# Shaping a minibinder for protein-L-isoaspartate O-methyltransferase

The target is protein-L-isoaspartate O-methyltransferase from Gammaproteobacteria.

Target sequence: MPELNLDKARYNMAWQQIRPWDVFDDRVLQVMQDVPREQFVPHAYRSLAFSDTRIPLGHGQVMMEPKLEARMLQSLAVKPSDQVLEVGTGSGFVTACLAALGNSVVSYDIYEALVKTAEEKLALQAANNIHLHLGNAFLADLPEGGFDAIAVTGSLPRYDDRLERLLAPEGRLFMIIGESPVMEATLITRHGDEFVQDFLFETDLAPLELLPEPSGFTF

Starting binder: SKEEEYKEIMEVANELFDELLEKLEDVDENFIKEHLNMIKSFLKLFFNLENLDEMFDEVLEKAGGDKEKMAEELKKLREEVEKKAKEEHEKN

Predicted complex (target, then binder):
């Protein structure tokens, strides 16, 4: 691939894609630029690191468009003291963003190749608050009320209430619900013993996979 | 330089078109839509080409599911993109 001026592309991502799509949180705009997105994109697609597009990760999985990632981060309103759960590690880019915004990040993916690649990329970021796990977060032994923010980075065909119990008081859960081509980005907020769902915007996102692909057939 | 940058941008765009054309017989419509969006989105990082969204959206419609027509429409799109990008580059 030809050598490109990534600084100009990074600026255009922030100010011509992300900000115009109703992202005004300065911390989110900053973290989207400070975390080196080009290092998380598969090598074959590195020239597209700042493009307004999905990027294939393998296993039918994609990196979200930067503007969708930024809207999710803004909606979650992550604070420096927040304990964060990410469901769907993917490339590790959002994981790094969440780690920069919050206190700690626990992140799950069912694809071993994605977890290993993300682990390698995240080690280069000098972050000590990231805990990656191979597995299905819906089945994991996670503490009730343990997370201030939960980011689900793949879509679900319908609302699944199993993650609500993990929300701390006033915790926020971001989910994209529905089927292609039009899904609903939804924020679930805990208020005492109640969970309030707020519609945010329409979008389209690859389905969250909850079962690992077969690694191969061995007899 | 601006000329070197322009050449590098167009080389990337052309490689993306080449990959799509090379794989066209072996891929489904969703793959084609995703790759067209990758090309369009890449170009939008660097250019403000007139009618770019419409140009890209029409490719699938004009081809009507025919792979030979799809290849023809992709080549036409590539030529039109190159023309518009060159015109914009020379204006600036």
């Amino acid at each position: 691939m030809p050598e490109l001026n990534l600084d100009k592309a990074r600026y255009n991502m922030a100010w011509q894609q992300i900000r115009p799509w109703d992202v005004f949180d300065d911390r989110v705009l900053q973290v989207m630029q400070d975390v080196p997105r080009e290092q998380f994109v598969p090598h074959a697609y590195r020239s597209l690191a700042f493009s307004d597009t999905r990027i294939p990760l393998g296993h039918g999985q994609v990196m979200m468009e930067p503007k969708l990632e930024a809207r999710m981060l803004q909606s979650l309103a992550v604070k420096p003291s927040d304990q964060v759960l990410e469901v769907g590690t993917g490339s590790g880019f959002v994981t790094a963003c969440l780690a920069a915004l919050g206190n700690s990040v626990v992140s799950y993916d069912i694809y071993e190749a994605l977890v290993k690649t993300a682990e390698e990329k995240l080690a280069l970021q000098a972050a000590n608050n990231i805990h990656l796990h191979l597995g299905n977060a819906f089945l994991a032994d996670l503490p009730e009320g343990g997370f201030d923010a939960i980011a689900v980075t793949g879509s679900l065909p319908r609302y699944d209430d199993r993650l609500e119990r993990l929300l701390a008081p006033e915790g926020r859960l971001f989910m994209i619900i529905g089927e292609s081509p039009v899904m609903e980005a939804t924020l679930i907020t805990r208020h005492g013993d109640e969970f309030v769902q707020d519609f945010l915007f329409e979008t389209d996102l690859a389905p969250l996979e909850l079962l690992p692909e077969p690694s191969g057939f061995t007899f | 330089s601006k000329e070197e940058e322009y050449k590098e941008i167009m080389e990337v765009a052309n490689e993306l078109f080449d990959e799509l054309l090379e794989k066209l017989e072996d891929v489904d419509e969703n793959f084609i839509k995703e790759h067209l969006n990758m090309i369009k989105s890449f170009l939008k990082l660097f250019f403000n080409l007139e009618n770019l969204d419409e140009m890209f959206d029409e490719v699938l419609e004009k081809a009507g599911g025919d792979k030979e027509k799809m290849a023809e429409e992709l080549k036409k799109l590539r030529e039109e993109v190159e023309k518009k990008a060159k015109e914009e580059h020379e204006k600036n």

Nothing here is measured: the structures are computed, and each effect on binding reflects a prediction model's assessment of the interface.

## Helix 2 and the neighbouring face of helix 1

The first variant combines F46Y and L49I. The binder's Phe46, on helix 2, rests against target Ala9, while its Leu49 lies in a loop with no lasting target contact. The pair is predicted to bind more tightly and becomes the working design. Tyr46 brushes target Leu4, Asn5 and Ala9. Binder Phe42 also picks up target Ser47, although binder Leu45 loses a backbone hydrogen bond to target Asn12. A hydroxyl may suit this partly polar edge, but either mutation could be responsible.

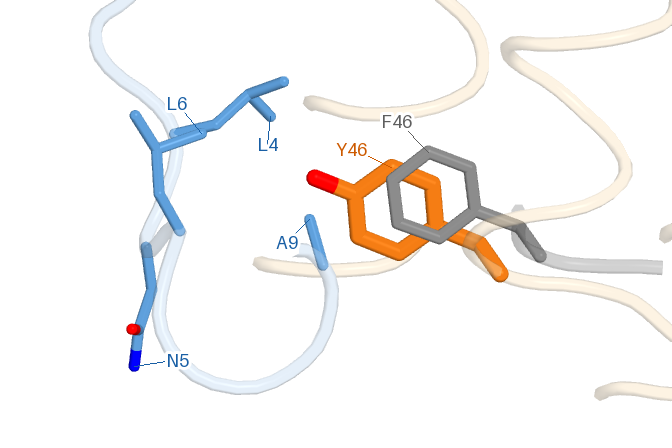
F46Y beside target Leu4, Asn5, Leu6 and Ala9, with the old side chain gray, the new one orange and target residues blue. These views use one predicted model apiece and draw its polar contacts as dashes; the text counts only contacts that most of the models share.

M38F and L45I both alter helix 2. Met38 nestles among target Tyr45, Leu48, Thr53 and Pro56, and Leu45 among target Ala9, Asn12, Phe50 and Ser51. Predicted binding is far weaker, and neither mutation is kept. The binder cannot be placed reliably, so there are no new contacts to read. A rigid ring may fit poorly where methionine could bend, or isoleucine may branch too near the backbone.

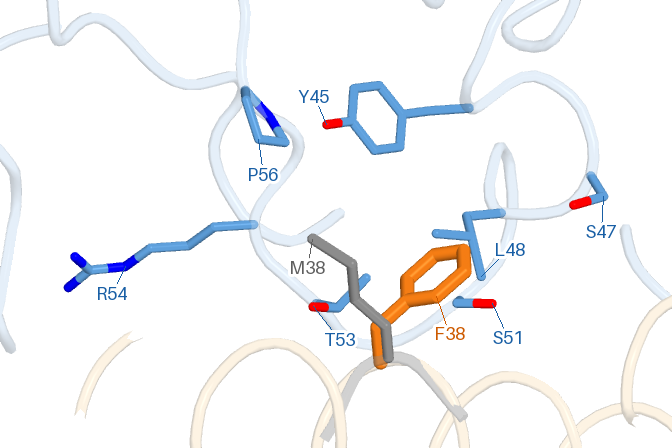
M38F, overlaid on the earlier design's pose, with target Tyr45, Ser47, Leu48, Ser51, Thr53, Arg54 and Pro56.

I9V and L60V each remove a carbon. Ile9, on helix 1, grazes target Leu4, and Leu60, on helix 3, has no regular partner on the target. This variant is expected to bind more tightly, and both mutations are carried forward. Val9 still only grazes Leu4, and binder Ser41 gives up its hydrogen bond to the backbone of target Asp52. The contacts do not explain the gain.

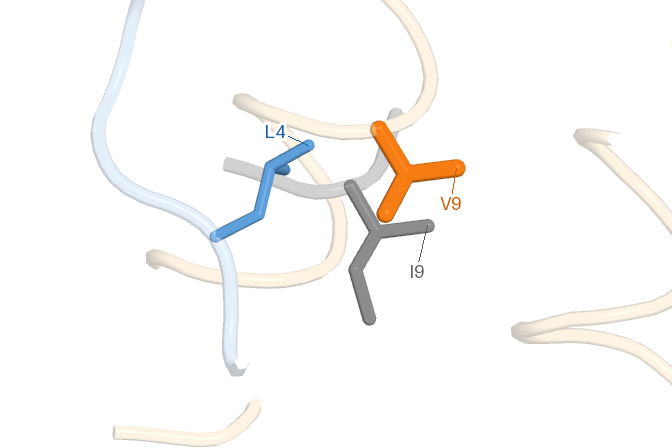
I9V next to target Leu4.

E5K and E8I replace two acids on helix 1. Glu5 forms a salt bridge with target Lys8, and Glu8 lies against target Pro2 and Glu3. The variant is predicted to bind much more weakly and is dropped. Its position on the target is uncertain. Setting a lysine opposite a lysine could cause repulsion, but that cannot be separated from the effect of the isoleucine.

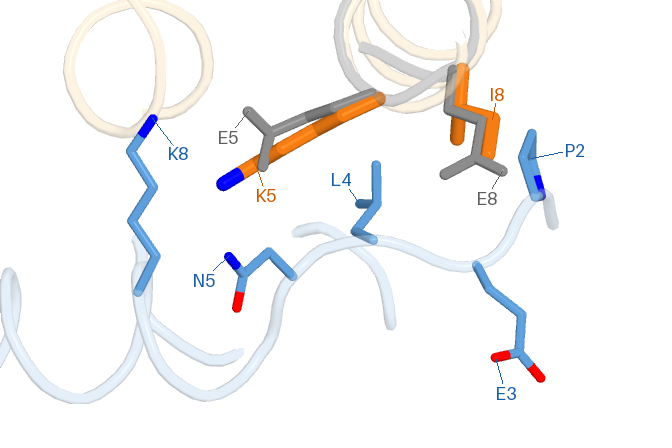
E8I and E5K, overlaid on the earlier design's pose, with target Pro2, Glu3, Leu4, Asn5 and Lys8.

Further along helix 1, E15F replaces a glutamate in glancing contact with target Met1. Modelled binding weakens sharply, so Glu15 stays. The new ring does settle against Met1, binder Tyr46 meets target Leu4, and binder Ser41 recovers its hydrogen bond. However, binder Leu45 stops leaning on target Asn12. Gripping the target's probably mobile terminus may be worth little if it disturbs the seating of helix 2.

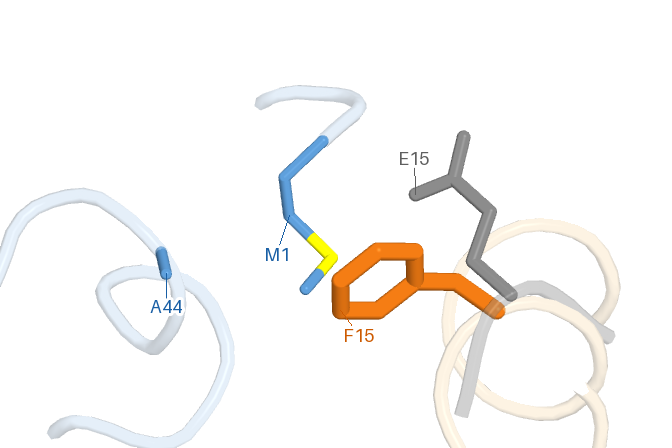
E15F with target Met1 and Ala44.

## The end of helix 2 and the polar rim

L45S and Y46D put small polar groups at the end of helix 2. In the working design, Leu45 contacts target Asn12, Phe50 and Ser51, and Tyr46 now leans on target Lys8. The prediction is for much weaker binding, and the pair is discarded. Neither new residue holds a contact. The binder shifts, bringing its Leu16, Glu19 and Phe31 against target Tyr45, Ala44 and Pro56, respectively, while losing contacts at target Pro2, Lys8 and Asp52. The two large side chains together probably anchor this end.

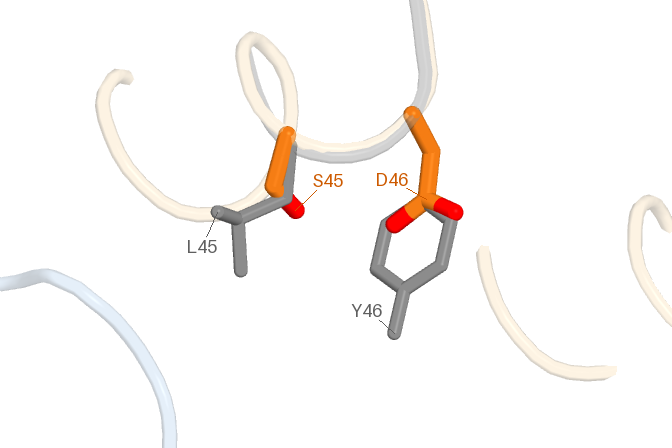
L45S and Y46D, with the earlier binder superimposed on the variant's pose.

The next variant pairs E8W, at the glutamate beside target Pro2 and Glu3, with L45T, at the leucine against target Asn12, Phe50 and Ser51. It is computed to bind far more weakly and is set aside. Trp8 reaches target Met1 and Ser47, Thr45 only skims target Ser51, and binder Phe42 loses target Leu4. Threonine is plausibly too short and polar for the leucine's site, though the bulky tryptophan may share the blame.

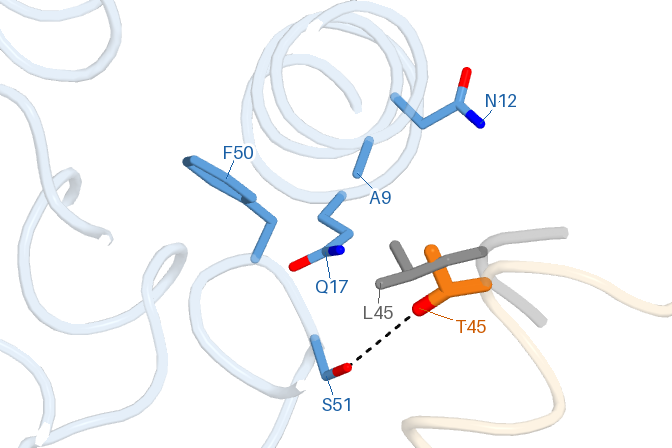
L45T among target Ala9, Asn12, Gln17, Phe50 and Ser51.

E5L changes the salt-bridge partner of target Lys8, while E15D shortens the acid near target Met1. Together they are predicted to bind much more weakly, leaving the working design unchanged. No dependable arrangement of the complex emerges. The lost charge or aspartate's poorer helix propensity could each contribute.

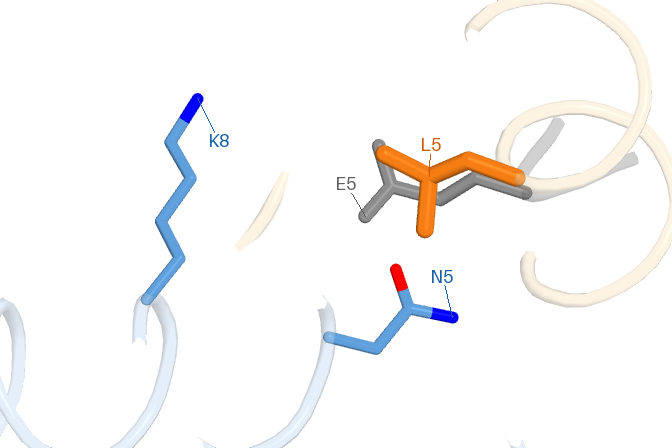
E5L with target Asn5 and Lys8.

E19Y places an aromatic ring on helix 1 where the glutamate has no persistent target contact. Binding is expected to be far weaker, and the mutation is not adopted. Tyr19 lies against target Ala44 and Tyr45, and binder His35 hydrogen-bonds to that same target tyrosine. The binder moves, losing its salt bridges from Glu5 to target Lys8 and from Glu34 to target Arg54, along with Glu8's contact with target Pro2. The new patch seems to draw it into a less favorable position.

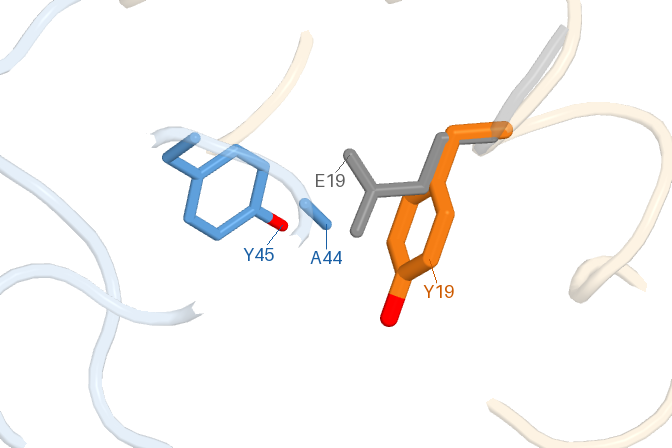
E19Y with target Ala44 and Tyr45, the earlier binder superimposed on the variant's pose.

E5K is next combined with S41K. Glu5 pairs with target Lys8, and Ser41, on helix 2, sits against target Asp52. This variant is predicted to bind far more weakly and is left behind. One might expect Lys41 to pair with the aspartate, but the model finds no convincing placement for the binder. Crowding at position 41 and repulsion at position 5 are both possible.

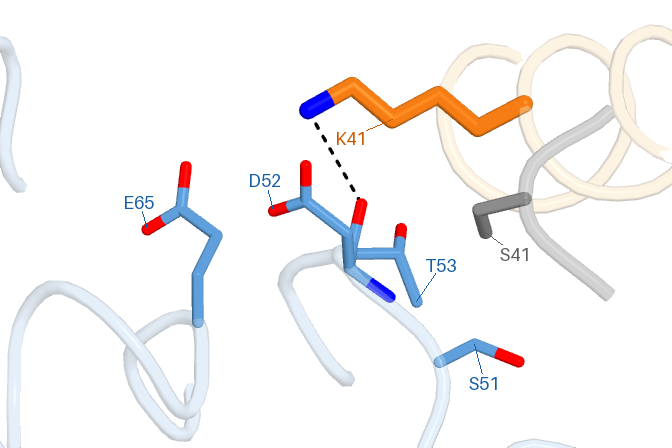
S41K with target Ser51, Asp52, Thr53 and Glu65.

Y46S, on its own, removes the ring that leans on target Lys8. Predicted binding becomes much weaker, so Tyr46 remains. The docking is too uncertain to assign contacts. Since both phenylalanine and tyrosine support an interface here, the ring probably matters more than the hydroxyl.

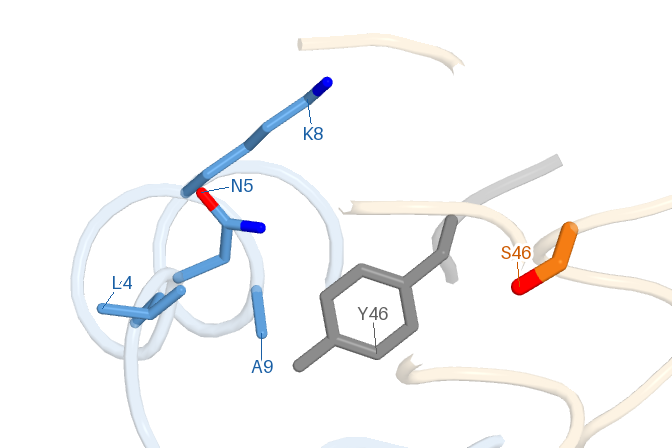
Y46S with target Leu4, Asn5, Lys8 and Ala9.

## Helix 1 against the target's N-terminus

V12L enlarges a valine that touches target Leu4 and Ser47, and E15K reverses the charge next to target Met1. The pair is modelled as binding far more weakly and is rejected. With no trustworthy complex to inspect, the cause stays open. Position 12 may lack room for leucine, but position 15 has already proved sensitive by itself.

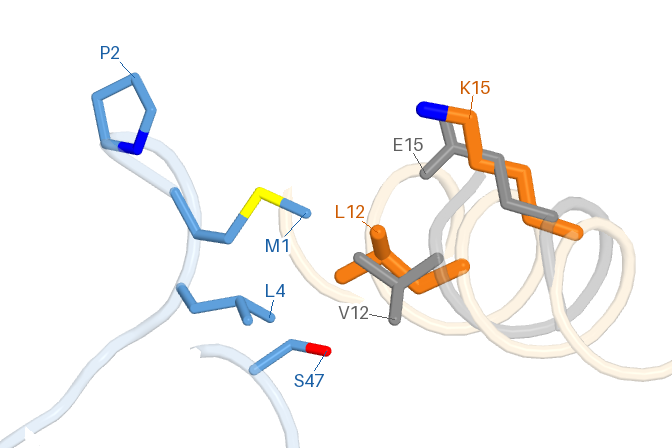
V12L and E15K with target Met1, Pro2, Leu4 and Ser47.

E8N swaps the glutamate lying against target Pro2 and Glu3 for a shorter, neutral amide. The variant is predicted to bind more tightly and becomes the working design. Asn8 keeps the Pro2 contact and hydrogen-bonds to the backbone of Glu3, while binder Val12 also reaches target Pro2. The likely benefit is that asparagine can hold exposed backbone without putting a negative charge beside an acidic residue. The salt bridge from binder Glu5 to target Lys8 disappears, so losing that bridge is unlikely to be the whole explanation for the earlier results involving position 5.

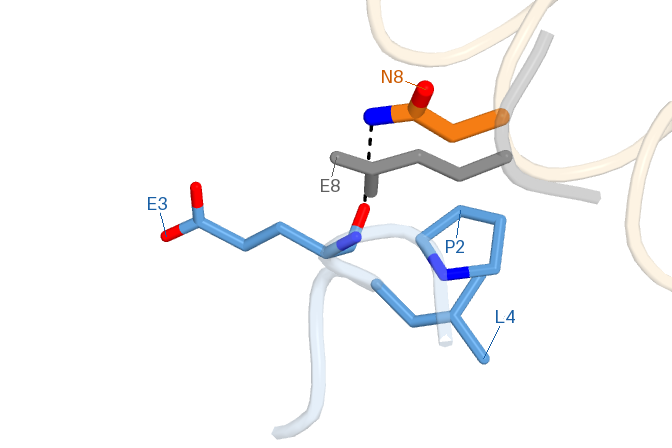
E8N with target Pro2, Glu3 and Leu4.

## The hydrophobic centre and the binder's periphery

L45A trims the leucine that now contacts target Ala9, Phe50 and Ser51 and makes a backbone hydrogen bond to target Asn12. Computed binding is much weaker, and Leu45 is retained. Alanine keeps the hydrogen bond but none of the packing. Nearby, binder Ser41 gains contacts with target Asp52 and Thr53, while binder Asn37 and Met38 lose contacts there. This single mutation suggests that leucine's nonpolar bulk and shape are needed, consistent with the paired variants carrying isoleucine, serine or threonine.

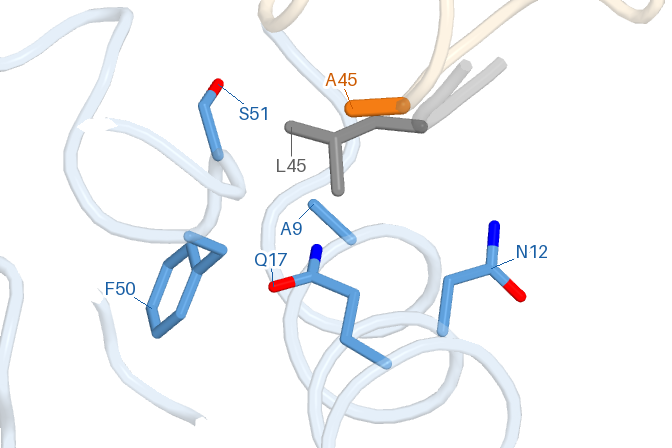
L45A among target Ala9, Asn12, Gln17, Phe50 and Ser51.

One turn back on helix 2, F42L replaces a ring spanning target Leu4, Ser47 and Leu48. The variant is expected to bind far more weakly, so Phe42 stays. Leu42 reaches only target Leu48, and binder Val12 trades target Leu4 for Ser47. Hydrophobicity alone appears insufficient: the ring probably supplies the reach to join the target's N-terminal segment to the loop carrying Leu48.

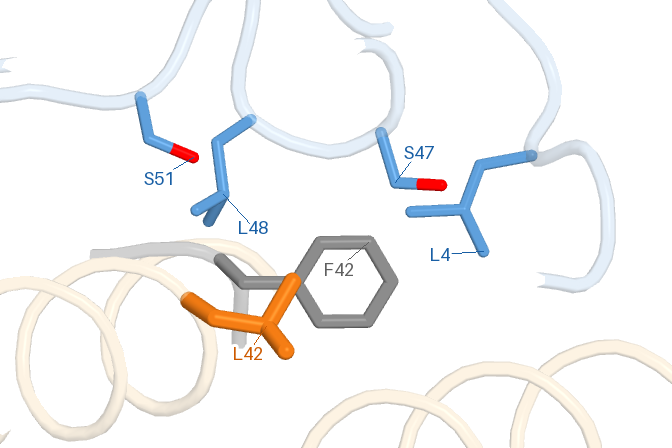
F42L with target Leu4, Ser47, Leu48 and Ser51.

E25P on helix 1 and E79K on helix 4 change glutamates that have no sustained contact with the target. Predicted binding is essentially unchanged, and the pair is not carried forward. Neither new residue engages the target, although binder Glu5 regains its salt bridge to target Lys8. Proline often disrupts a helix, but it may be tolerated this far along from the contacting residues.

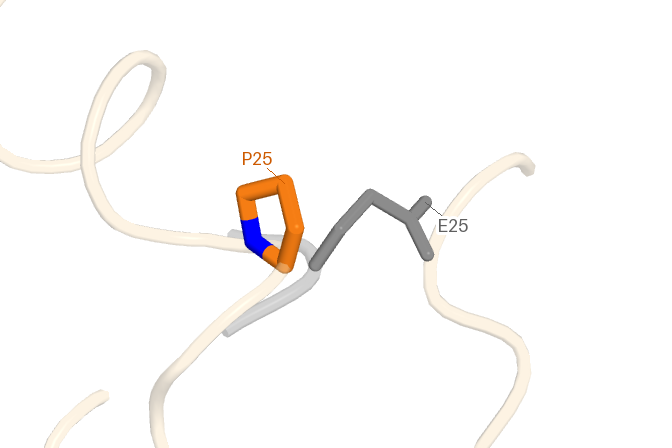
E25P on the binder's helix 1.

## The interface as a whole

The best design overall carries E8N, I9V, F46Y, L49I and L60V. It is predicted to bind far more tightly than the starting binder, and its interface is modelled with confidence.

Final sequence: SKEEEYKNVMEVANELFDELLEKLEDVDENFIKEHLNMIKSFLKLYFNIENLDEMFDEVVEKAGGDKEKMAEELKKLREEVEKKAKEEHEKN

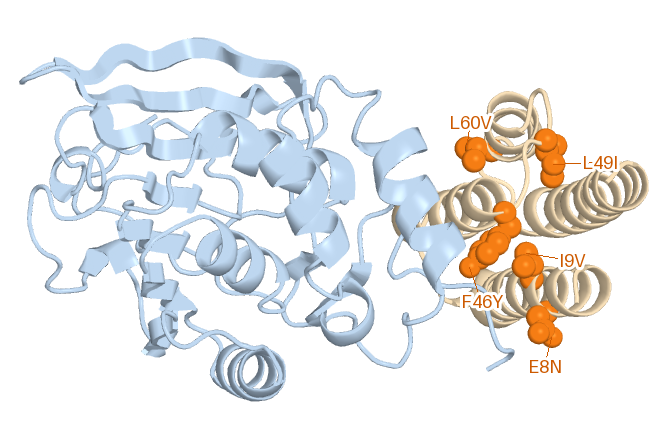
The final complex, with the target pale blue, the binder pale orange and side chains that differ from the start as orange spheres.

The predictions favor a binder whose helix 2 presents well-fitted nonpolar side chains. The clearest cases are a leucine at 45 against target Ala9, Phe50 and Ser51, a phenylalanine at 42 bridging target Leu4 and Leu48, and an aromatic ring at 46, even though its contacts vary. Binder Met38 covers target Tyr45, Leu48, Thr53 and Pro56, but is never changed alone. Polar binder residues border this strip, with Glu34 pairing with target Arg54, Asn37 hydrogen-bonding to target Asp52 and Thr53, and the small Ser41 fitting against target Ser51 and Asp52.

On helix 1, the predictions favor a short neutral amide at position 8 to hold the backbone of target Glu3, alongside binder Glu11 and Val12 against the target's N-terminal segment. They argue against shrinking binder residues 42, 45 or 46, and against adding aromatic rings at 15 or 19. Keeping binder Glu5 is prudent, although its salt bridge looks dispensable and it is only ever replaced together with another residue. New contacts around the rim do not improve predicted binding in these variants when the established packing or pose is given up to make them.